# Fitting a nanobody to the CS domain of dynein axonemal assembly factor 4

This site asks a binder to cover hydrophobic side chains without stranding the charged groups and backbone amides mixed in among them. The target is the CS domain of chimpanzee dynein axonemal assembly factor 4, and the binder is a nanobody. All structures and outcomes here are computed predictions, untested by experiment.

Target sequence: LQVSDYSWQQTKTAVFLSLPLKGVCVRDTDVFCMENYLKVNFPPFLFEAFLYAPIDDESSKAKIGNDTIVFTLYKKEAAMWETLS

Starting nanobody, numbered sequentially rather than by an antibody scheme: EVQLLESGGGEVQPGGSLRLSCAASGFTFSDYSMSWYRQAPGKQREWVSTILDSGFIIYAESVKGRFTISRDNAKNTLYLQMSSLRAEDTAVYYCAARETYREDGEIYLRSQADYWGQGTLVTVKP

Structure prediction before any mutation:
């Protein structure tokens, strides 16, 4: 099941993406990230985004809580994005 | 000392198959996410596929349906089964390993590998 109930905010230098875990356990969650791509597997749910512009995946991170994952994605080029993807 | 040694490369006809292997030593293989990359002459290195330490598998769109990544943690070996090979698959294929670190409930999203192999050449003849 693809997830659509995420939220996101941004500055010129960063994207903050919140993804509800829907009760899925943290240890059952997989995160894969590349400069233009983010995939989160938390069965039976899936989140996938082909990002609008490249991020610095080396410094970017996720904080996984009980109910949400919050991503901090640092942009390679400082600019406001029109869309997340 | 960490080592990643690729093998199984060679020359193949279009539509053919090859199986690449990457033997790993010097680290706890099961704690690492393992990837294949490839580099054609004059091109930037391209990500091909990743298998996470959890067993979750991701493919680049250009190889999905044709390539199968797998790992055998008991043998410390990563595999890439390639089929329906095309001329554009000609490249040096590299094995790469990356450990996932958690710190204070955070996961770093880095994709850069900690270790790289020397590569094995795959040539798809016209």
């Amino acid at each position: 099941l693809q997830v659509s109930d995420y939220s996101w905010q941004q500055t010129k230098t960063a994207v903050f993406l919140s993804l509800p875990l829907k009760g899925v356990c943290v240890r059952d969650t997989d995160v894969f990230c590349m400069e233009n791509y983010l995939k989160v597997n938390f069965p039976p749910f899936l989140f996938e985004a082909f990002l609008y512009a490249p991020i610095d995946d080396e410094s970017s991170k996720a904080k996984i809580g009980n109910d949400t994952i919050v991503f901090t994605l640092y942009k390679k080029e400082a600019a406001m994005w029109e869309t997340l993807s | 000392e960490v080592q990643l040694l690729e093998s199984g490369g060679g020359e193949v006809q279009p539509g053919g198959s090859l199986r690449l292997s990457c033997a790993a030593s010097g680290f706890t293989f099961s704690d690492y996410s393992m990837s294949w990359y490839r580099q054609a002459p004059g091109k930037q290195r391209e990500w091909v596929s990743t298998i996470l330490d959890s067993g979750f598998i991701i493919y680049a769109e250009s190889v999905k349906g044709r390539f199968t990544i797998s790992r055998d943690n008991a043998k410390n070996t990563l595999y890439l089964q390639m089929s329906s090979l095309r001329a554009e698959d000609t490249a040096v294929y590299y094995c790469a390993a990356r450990e996932t670190y958690r710190e204070d409930g955070e996961i770093y999203l880095r994709s850069q590998a900690d270790y790289w192999g020397q590569g094995t050449l795959v040539t798809v003849k016209p």

At the start, the binder's CDR2 and framework W47 cover the target strands around D30, F32 and M34, while CDR3 runs along the target backbone from D57 to I64. Each round makes changes to the best design so far, called the baseline.

## CDR3 along the target backbone

Consider I58V in CDR2 with E106I in CDR3, which together tend to improve predicted binding and are both kept. The shorter V58 still rests on target F32. E106 lies against target K61 and K63 and forms a salt bridge with K61, whereas I106 keeps only the packing on K61, and binder Y108 leaves that lysine. The salt bridge seems dispensable, as solvent-exposed ion pairs often are, though neither change can be credited alone.

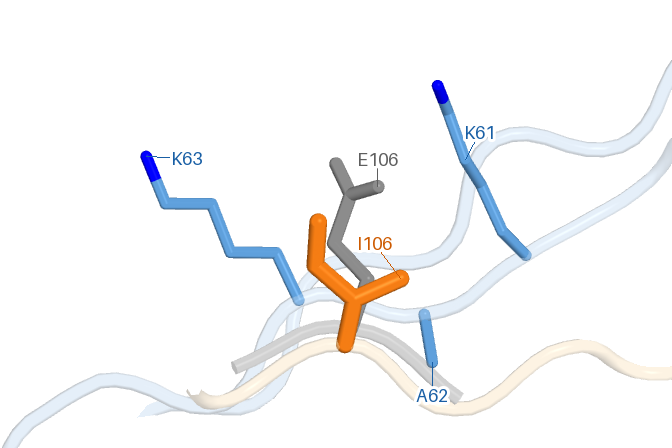
E106I beside target K61, A62 and K63, with the old side chain gray, the new one orange and target residues blue. Each close-up shows one of several predicted models, with close polar atoms joined by dashes; the text follows the consensus of the predictions, so the two can differ.

The predicted affinity conferred by R110G and Q112K, both in CDR3, exceeds that of the baseline, so both carry forward. G110 keeps the backbone hydrogen bond with target D57 but gives up the arginine's packing on target E58. K112 keeps its backbone bond to E58 and now also lies against it, and binder R98 gains a salt bridge to the same glutamate. Removing the side chain at 110 may let other positive groups approach this acid.

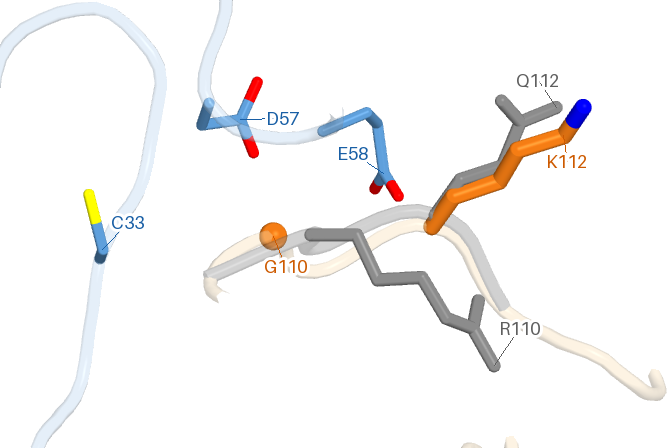
R110G and Q112K near target C33, D57 and E58.

When R102S is introduced into CDR3, modelled binding declines, and the baseline stands. R102 only grazes target T29, and serine makes no lasting contact. So faint a contact explains little, although the arginine's reach or charge may be useful.

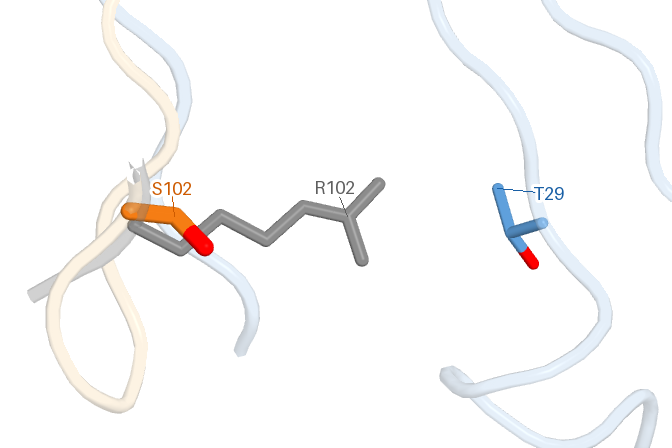
R102S next to target T29.

Consider the CDR3 pair G105V and G110N, which is predicted to worsen binding greatly and is dropped. Both positions keep their backbone bonds and even add packing, V105 on target I64 and N110 on target E58. However, E58 loses its salt bridge with binder R98 and its hydrogen bonds from the backbones of binder S111 and K112. A side chain at 110 plausibly disrupts that network, though V105 may share the blame.

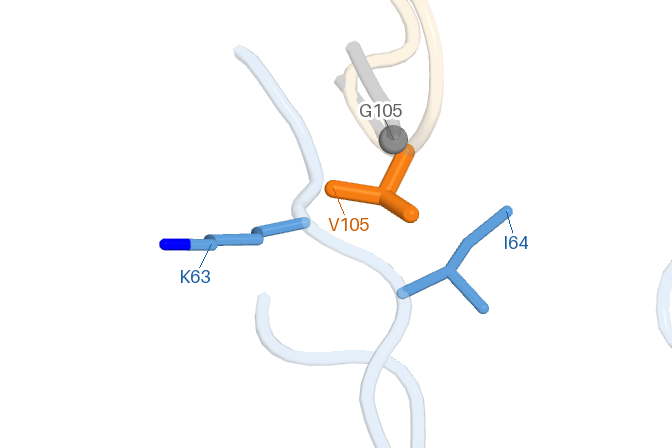
G105V beside target K63 and I64.

## CDR2 and the surface around target D30

The computed affinity with S33A in CDR1, F56Y in CDR2 and Y101R in CDR3 exceeds the baseline's, and all three are adopted. Y56 covers target D30, K39 and N41 as the phenylalanine does, with a hydroxyl that may suit these polar neighbours. Binder positions 33 and 101 have no stable target contact before or after, and binder V58 loses its contact with target Y37. The contacts do not account for the gain.

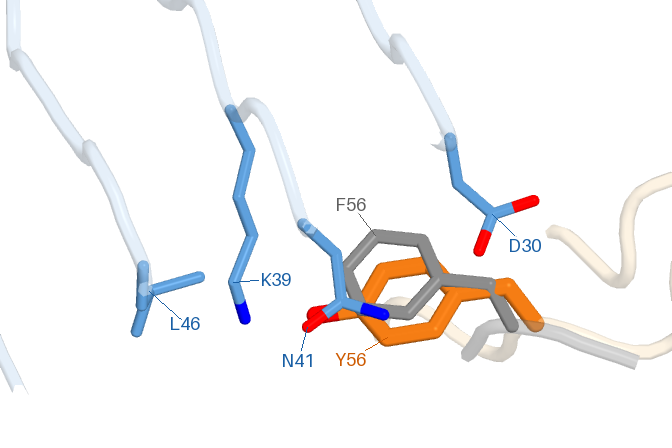
F56Y with target D30, K39, N41 and L46.

When S54K is introduced into CDR2, predicted binding declines, so serine stays. S54 hydrogen-bonds to target D30. A lysine near an aspartate looks attractive, but this one bonds to the backbone of target R27 instead. It is probably too long to take the serine's place.

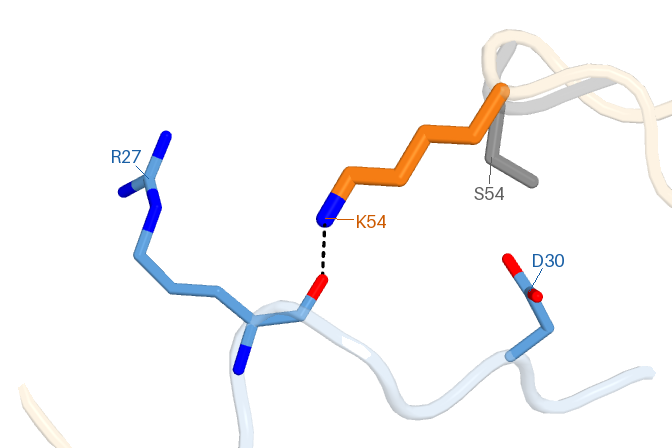
S54K near target R27 and D30.

Consider T50G, S54R and Y56N in CDR2 with L109R in CDR3, which sharply worsen modelled binding and are discarded. G50 loses target F32, and N56 only skims target D30 and N41, although R54 gains a salt bridge to D30 and bonds to the target backbone at R27 and T29. L109 sits among target C33, S60, K61 and F71, whereas R109 lies against target D57 and E58.

The binder shifts, bringing its I106 onto target T29 and V31 and breaking the backbone pairing with target A62 and I64. Putting a charge in the leucine's partly hydrophobic site is a likely contributor, but this round cannot separate the causes.

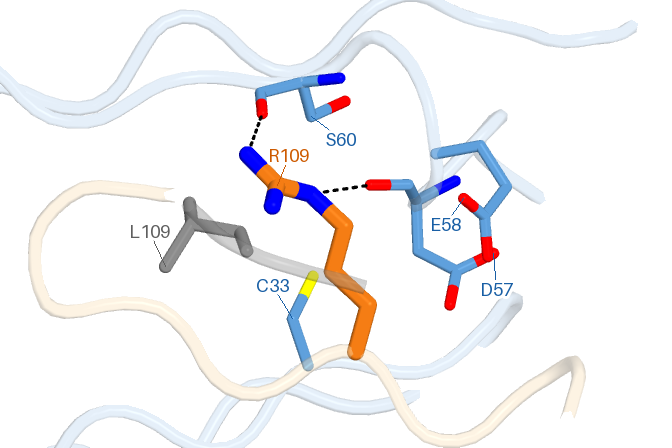
L109R with target C33, D57, E58 and S60, the old binder laid onto the new pose.

The expected affinity with S54N in CDR2 and K112L in CDR3 trails that of the baseline, so neither is kept. N54 still hydrogen-bonds to target D30, and L112 retains the backbone bond and packing with target E58, but binder Y56 loses target K39. The cost could come from removing a positive charge beside E58 or from a bulkier residue nudging CDR2.

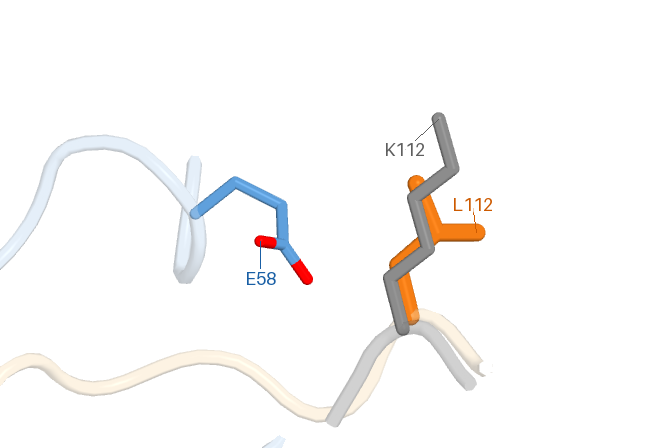
K112L beside target E58.

## The CDR2 and CDR3 contact patches

When T50A and S54T in CDR2 are introduced with L109N and S111T in CDR3, predicted binding falls steeply, and the baseline is retained. The variant has no reliable pose, so its contacts cannot be read. In the baseline these positions engage target F32, D30, the patch around F71, and D57 and E58, respectively. Polar asparagine seems a poor substitute for leucine against F71, but it is only one suspect.

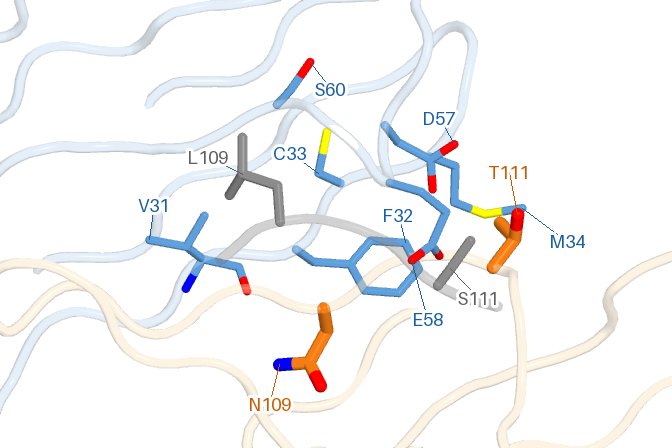
L109N and S111T laid onto the earlier design's pose, near target V31 to M34, D57, E58 and S60.

Consider Y56S in CDR2 with I106N and G110I in CDR3, a set that greatly weakens computed binding and is rejected. Again the binder cannot be placed with confidence. Serine removes the ring covering target D30, K39 and N41, and isoleucine adds branched bulk where G110 bonds to target D57. Either seems more costly than replacing I106, which only brushes target K61 and A62 in this baseline.

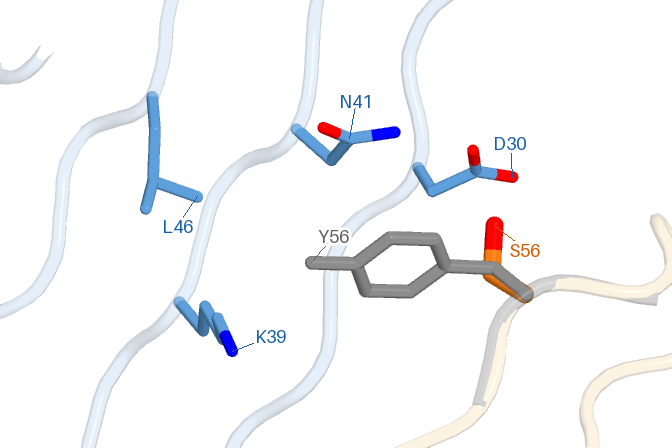
Y56S laid onto the earlier design's pose, with target D30, K39, N41 and L46.

The predicted affinity conferred by I106S and G110A in CDR3 trails the baseline's by a wide margin, and both are dropped. S106 now touches target K63, A110 keeps its bond to target D57 while pressing on E58, and binder S111 gains target M34. Yet target E58 loses binder R98 and the S111 backbone bond, and binder G105 unpairs from target I64. The resemblance to the G110N round suggests that even a methyl group crowds this spot, though I106S may contribute.

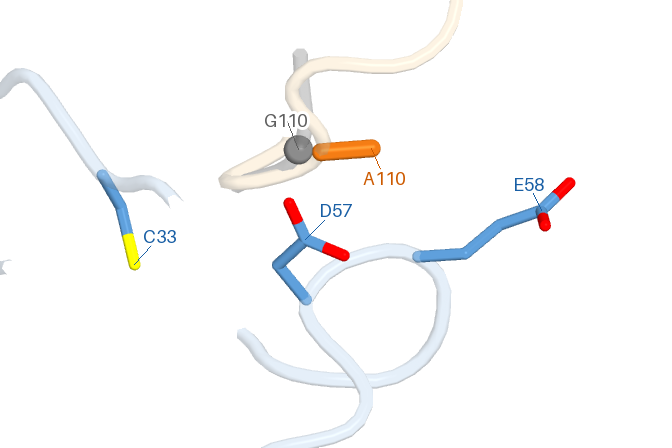
G110A near target C33, D57 and E58.

When V58I restores the starting residue in CDR2, modelled binding holds steady, and the baseline keeps valine. Both side chains lie on target F32, so the extra carbon seems to matter little. This hints that E106I drives the first round's gain, although the background now differs.

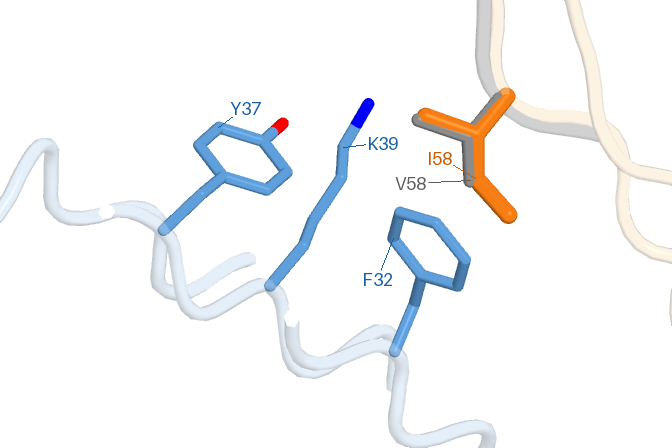
V58I with target F32, Y37 and K39.

Consider I57P in CDR2, which tends to improve predicted binding and joins the baseline. Neither residue touches the target consistently, so contacts offer no explanation. Proline restricts the backbone and may steady the neighbouring binder residues Y56 and V58.

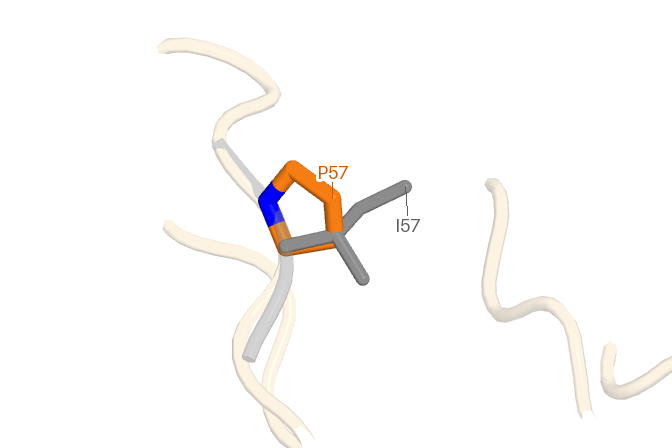
I57P, with no target residue close enough to be drawn.

The computed affinity with S54G in CDR2 and I106L and G110I in CDR3 falls far below the baseline's, so none carries forward. No dependable pose emerges. Glycine removes the hydroxyl that bonds to target D30, and I110 again adds bulk near target D57 and E58. Swapping isoleucine for leucine against target K61 looks the mildest change, but it is not tested alone.

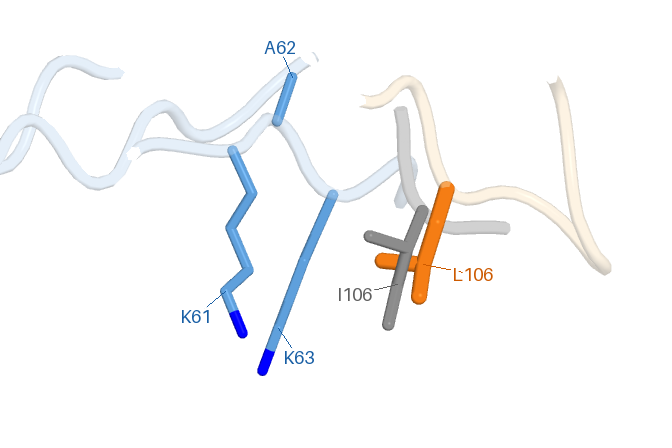
I106L beside target K61, A62 and K63.

When L52E in CDR2 is introduced with I106E, G110R and K112Q in CDR3, predicted binding declines sharply, and the baseline stands. The pose is too uncertain to interpret. The CDR3 changes restore starting residues facing target K61, D57 and E58, undoing changes from favourable rounds. L52E is new, and replaces a leucine resting on target D30 with a second acid, so charge repulsion is a reasonable suspicion.

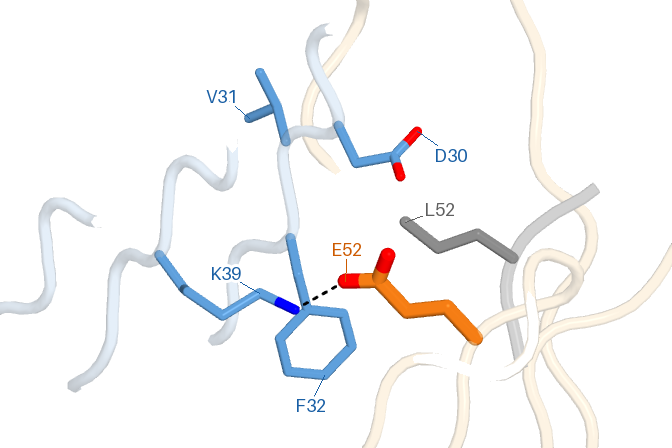
L52E near target D30, V31, F32 and K39.

## CDR3 and the surface around target V31

Consider D53S in CDR2 with E99R, T100E and L109I in CDR3, which together improve modelled binding and are all kept. Binder positions 53, 99 and 100 make no persistent target contact in either form. I109 retains the leucine's contacts with target C33, S60, K61 and F71 and adds V31, but loses the backbone bond with S60.

Binder R102 gains hydrogen bonds to target T29 and the V26 backbone, binder S111 trades its side-chain bond to target D57 for one to the C33 backbone, and binder G110 releases D57. The loop appears to reseat, perhaps around the branched isoleucine, though the altered charges could matter as much.

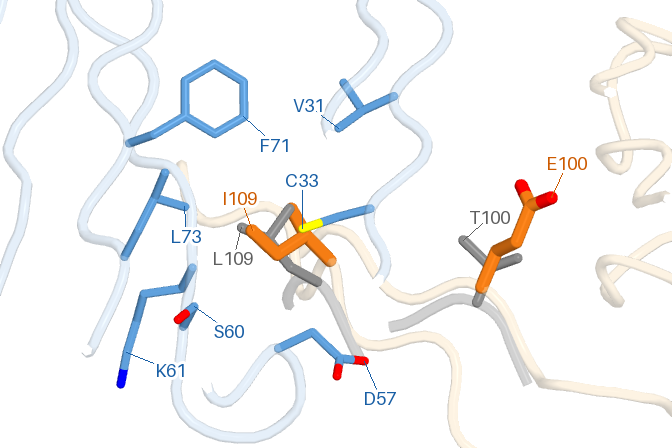
L109I and T100E with target V31, C33, D57, S60, K61, F71 and L73.

The predicted affinity conferred by S54Y in CDR2 and I107V in CDR3 trails far behind the baseline's, and neither is adopted. Y54 loses the bond to target D30 and finds no replacement. V107 keeps its backbone bond with target A62 and its contact with I64, but no longer packs against A62. Binder G110 and S111 regain bonds to target D57, while binder V58, R102 and I109 lose target Y37, the T29 side chain and F71, respectively. Both patches seem to loosen, and either change could be responsible.

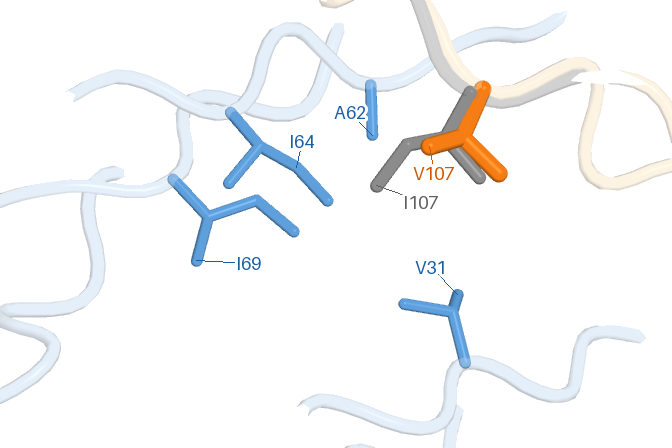
I107V with target V31, A62, I64 and I69.

## The whole interface

The best design carries S33A, D53S, F56Y, I57P, I58V, E99R, T100E, Y101R, E106I, L109I, R110G and Q112K. It is predicted to bind far better than the start, with a confidently modelled interface.

Final sequence: EVQLLESGGGEVQPGGSLRLSCAASGFTFSDYAMSWYRQAPGKQREWVSTILSSGYPVYAESVKGRFTISRDNAKNTLYLQMSSLRAEDTAVYYCAARRERREDGIIYIGSKADYWGQGTLVTVKP

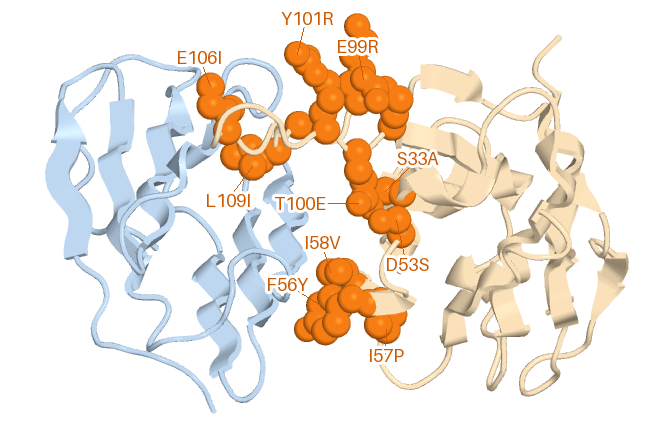
The final complex, with the target pale blue, the binder pale orange and side chains that differ from the start as orange spheres.

The predictions favor a CDR3 that pairs its backbone with target I64 and A62 through G105 and I107, with aliphatic side chains at binder positions 106, 107 and 109. Position 109 covers target V31, C33 and F71, and variants with arginine or asparagine there fare badly, albeit alongside other changes. Around target E58, they favor binder R98, S111 and K112, with glycine at 110. Every variant that replaces this glycine is predicted to bind far worse, although none changes it alone. Arginine is also preferred to serine at binder position 102, near target T29.

On the other patch, the favored design covers target F32 with binder W47, T50 and either valine or isoleucine at 58, next to proline at 57. Target D30 is best met by binder L52, a small hydrogen-bonding serine at 54 and an aromatic ring at 56. The predictions argue against a long side chain at binder position 54 and, less directly, against an acid at 52, loss of the ring at 56, a polar residue at 109 or added bulk at 110.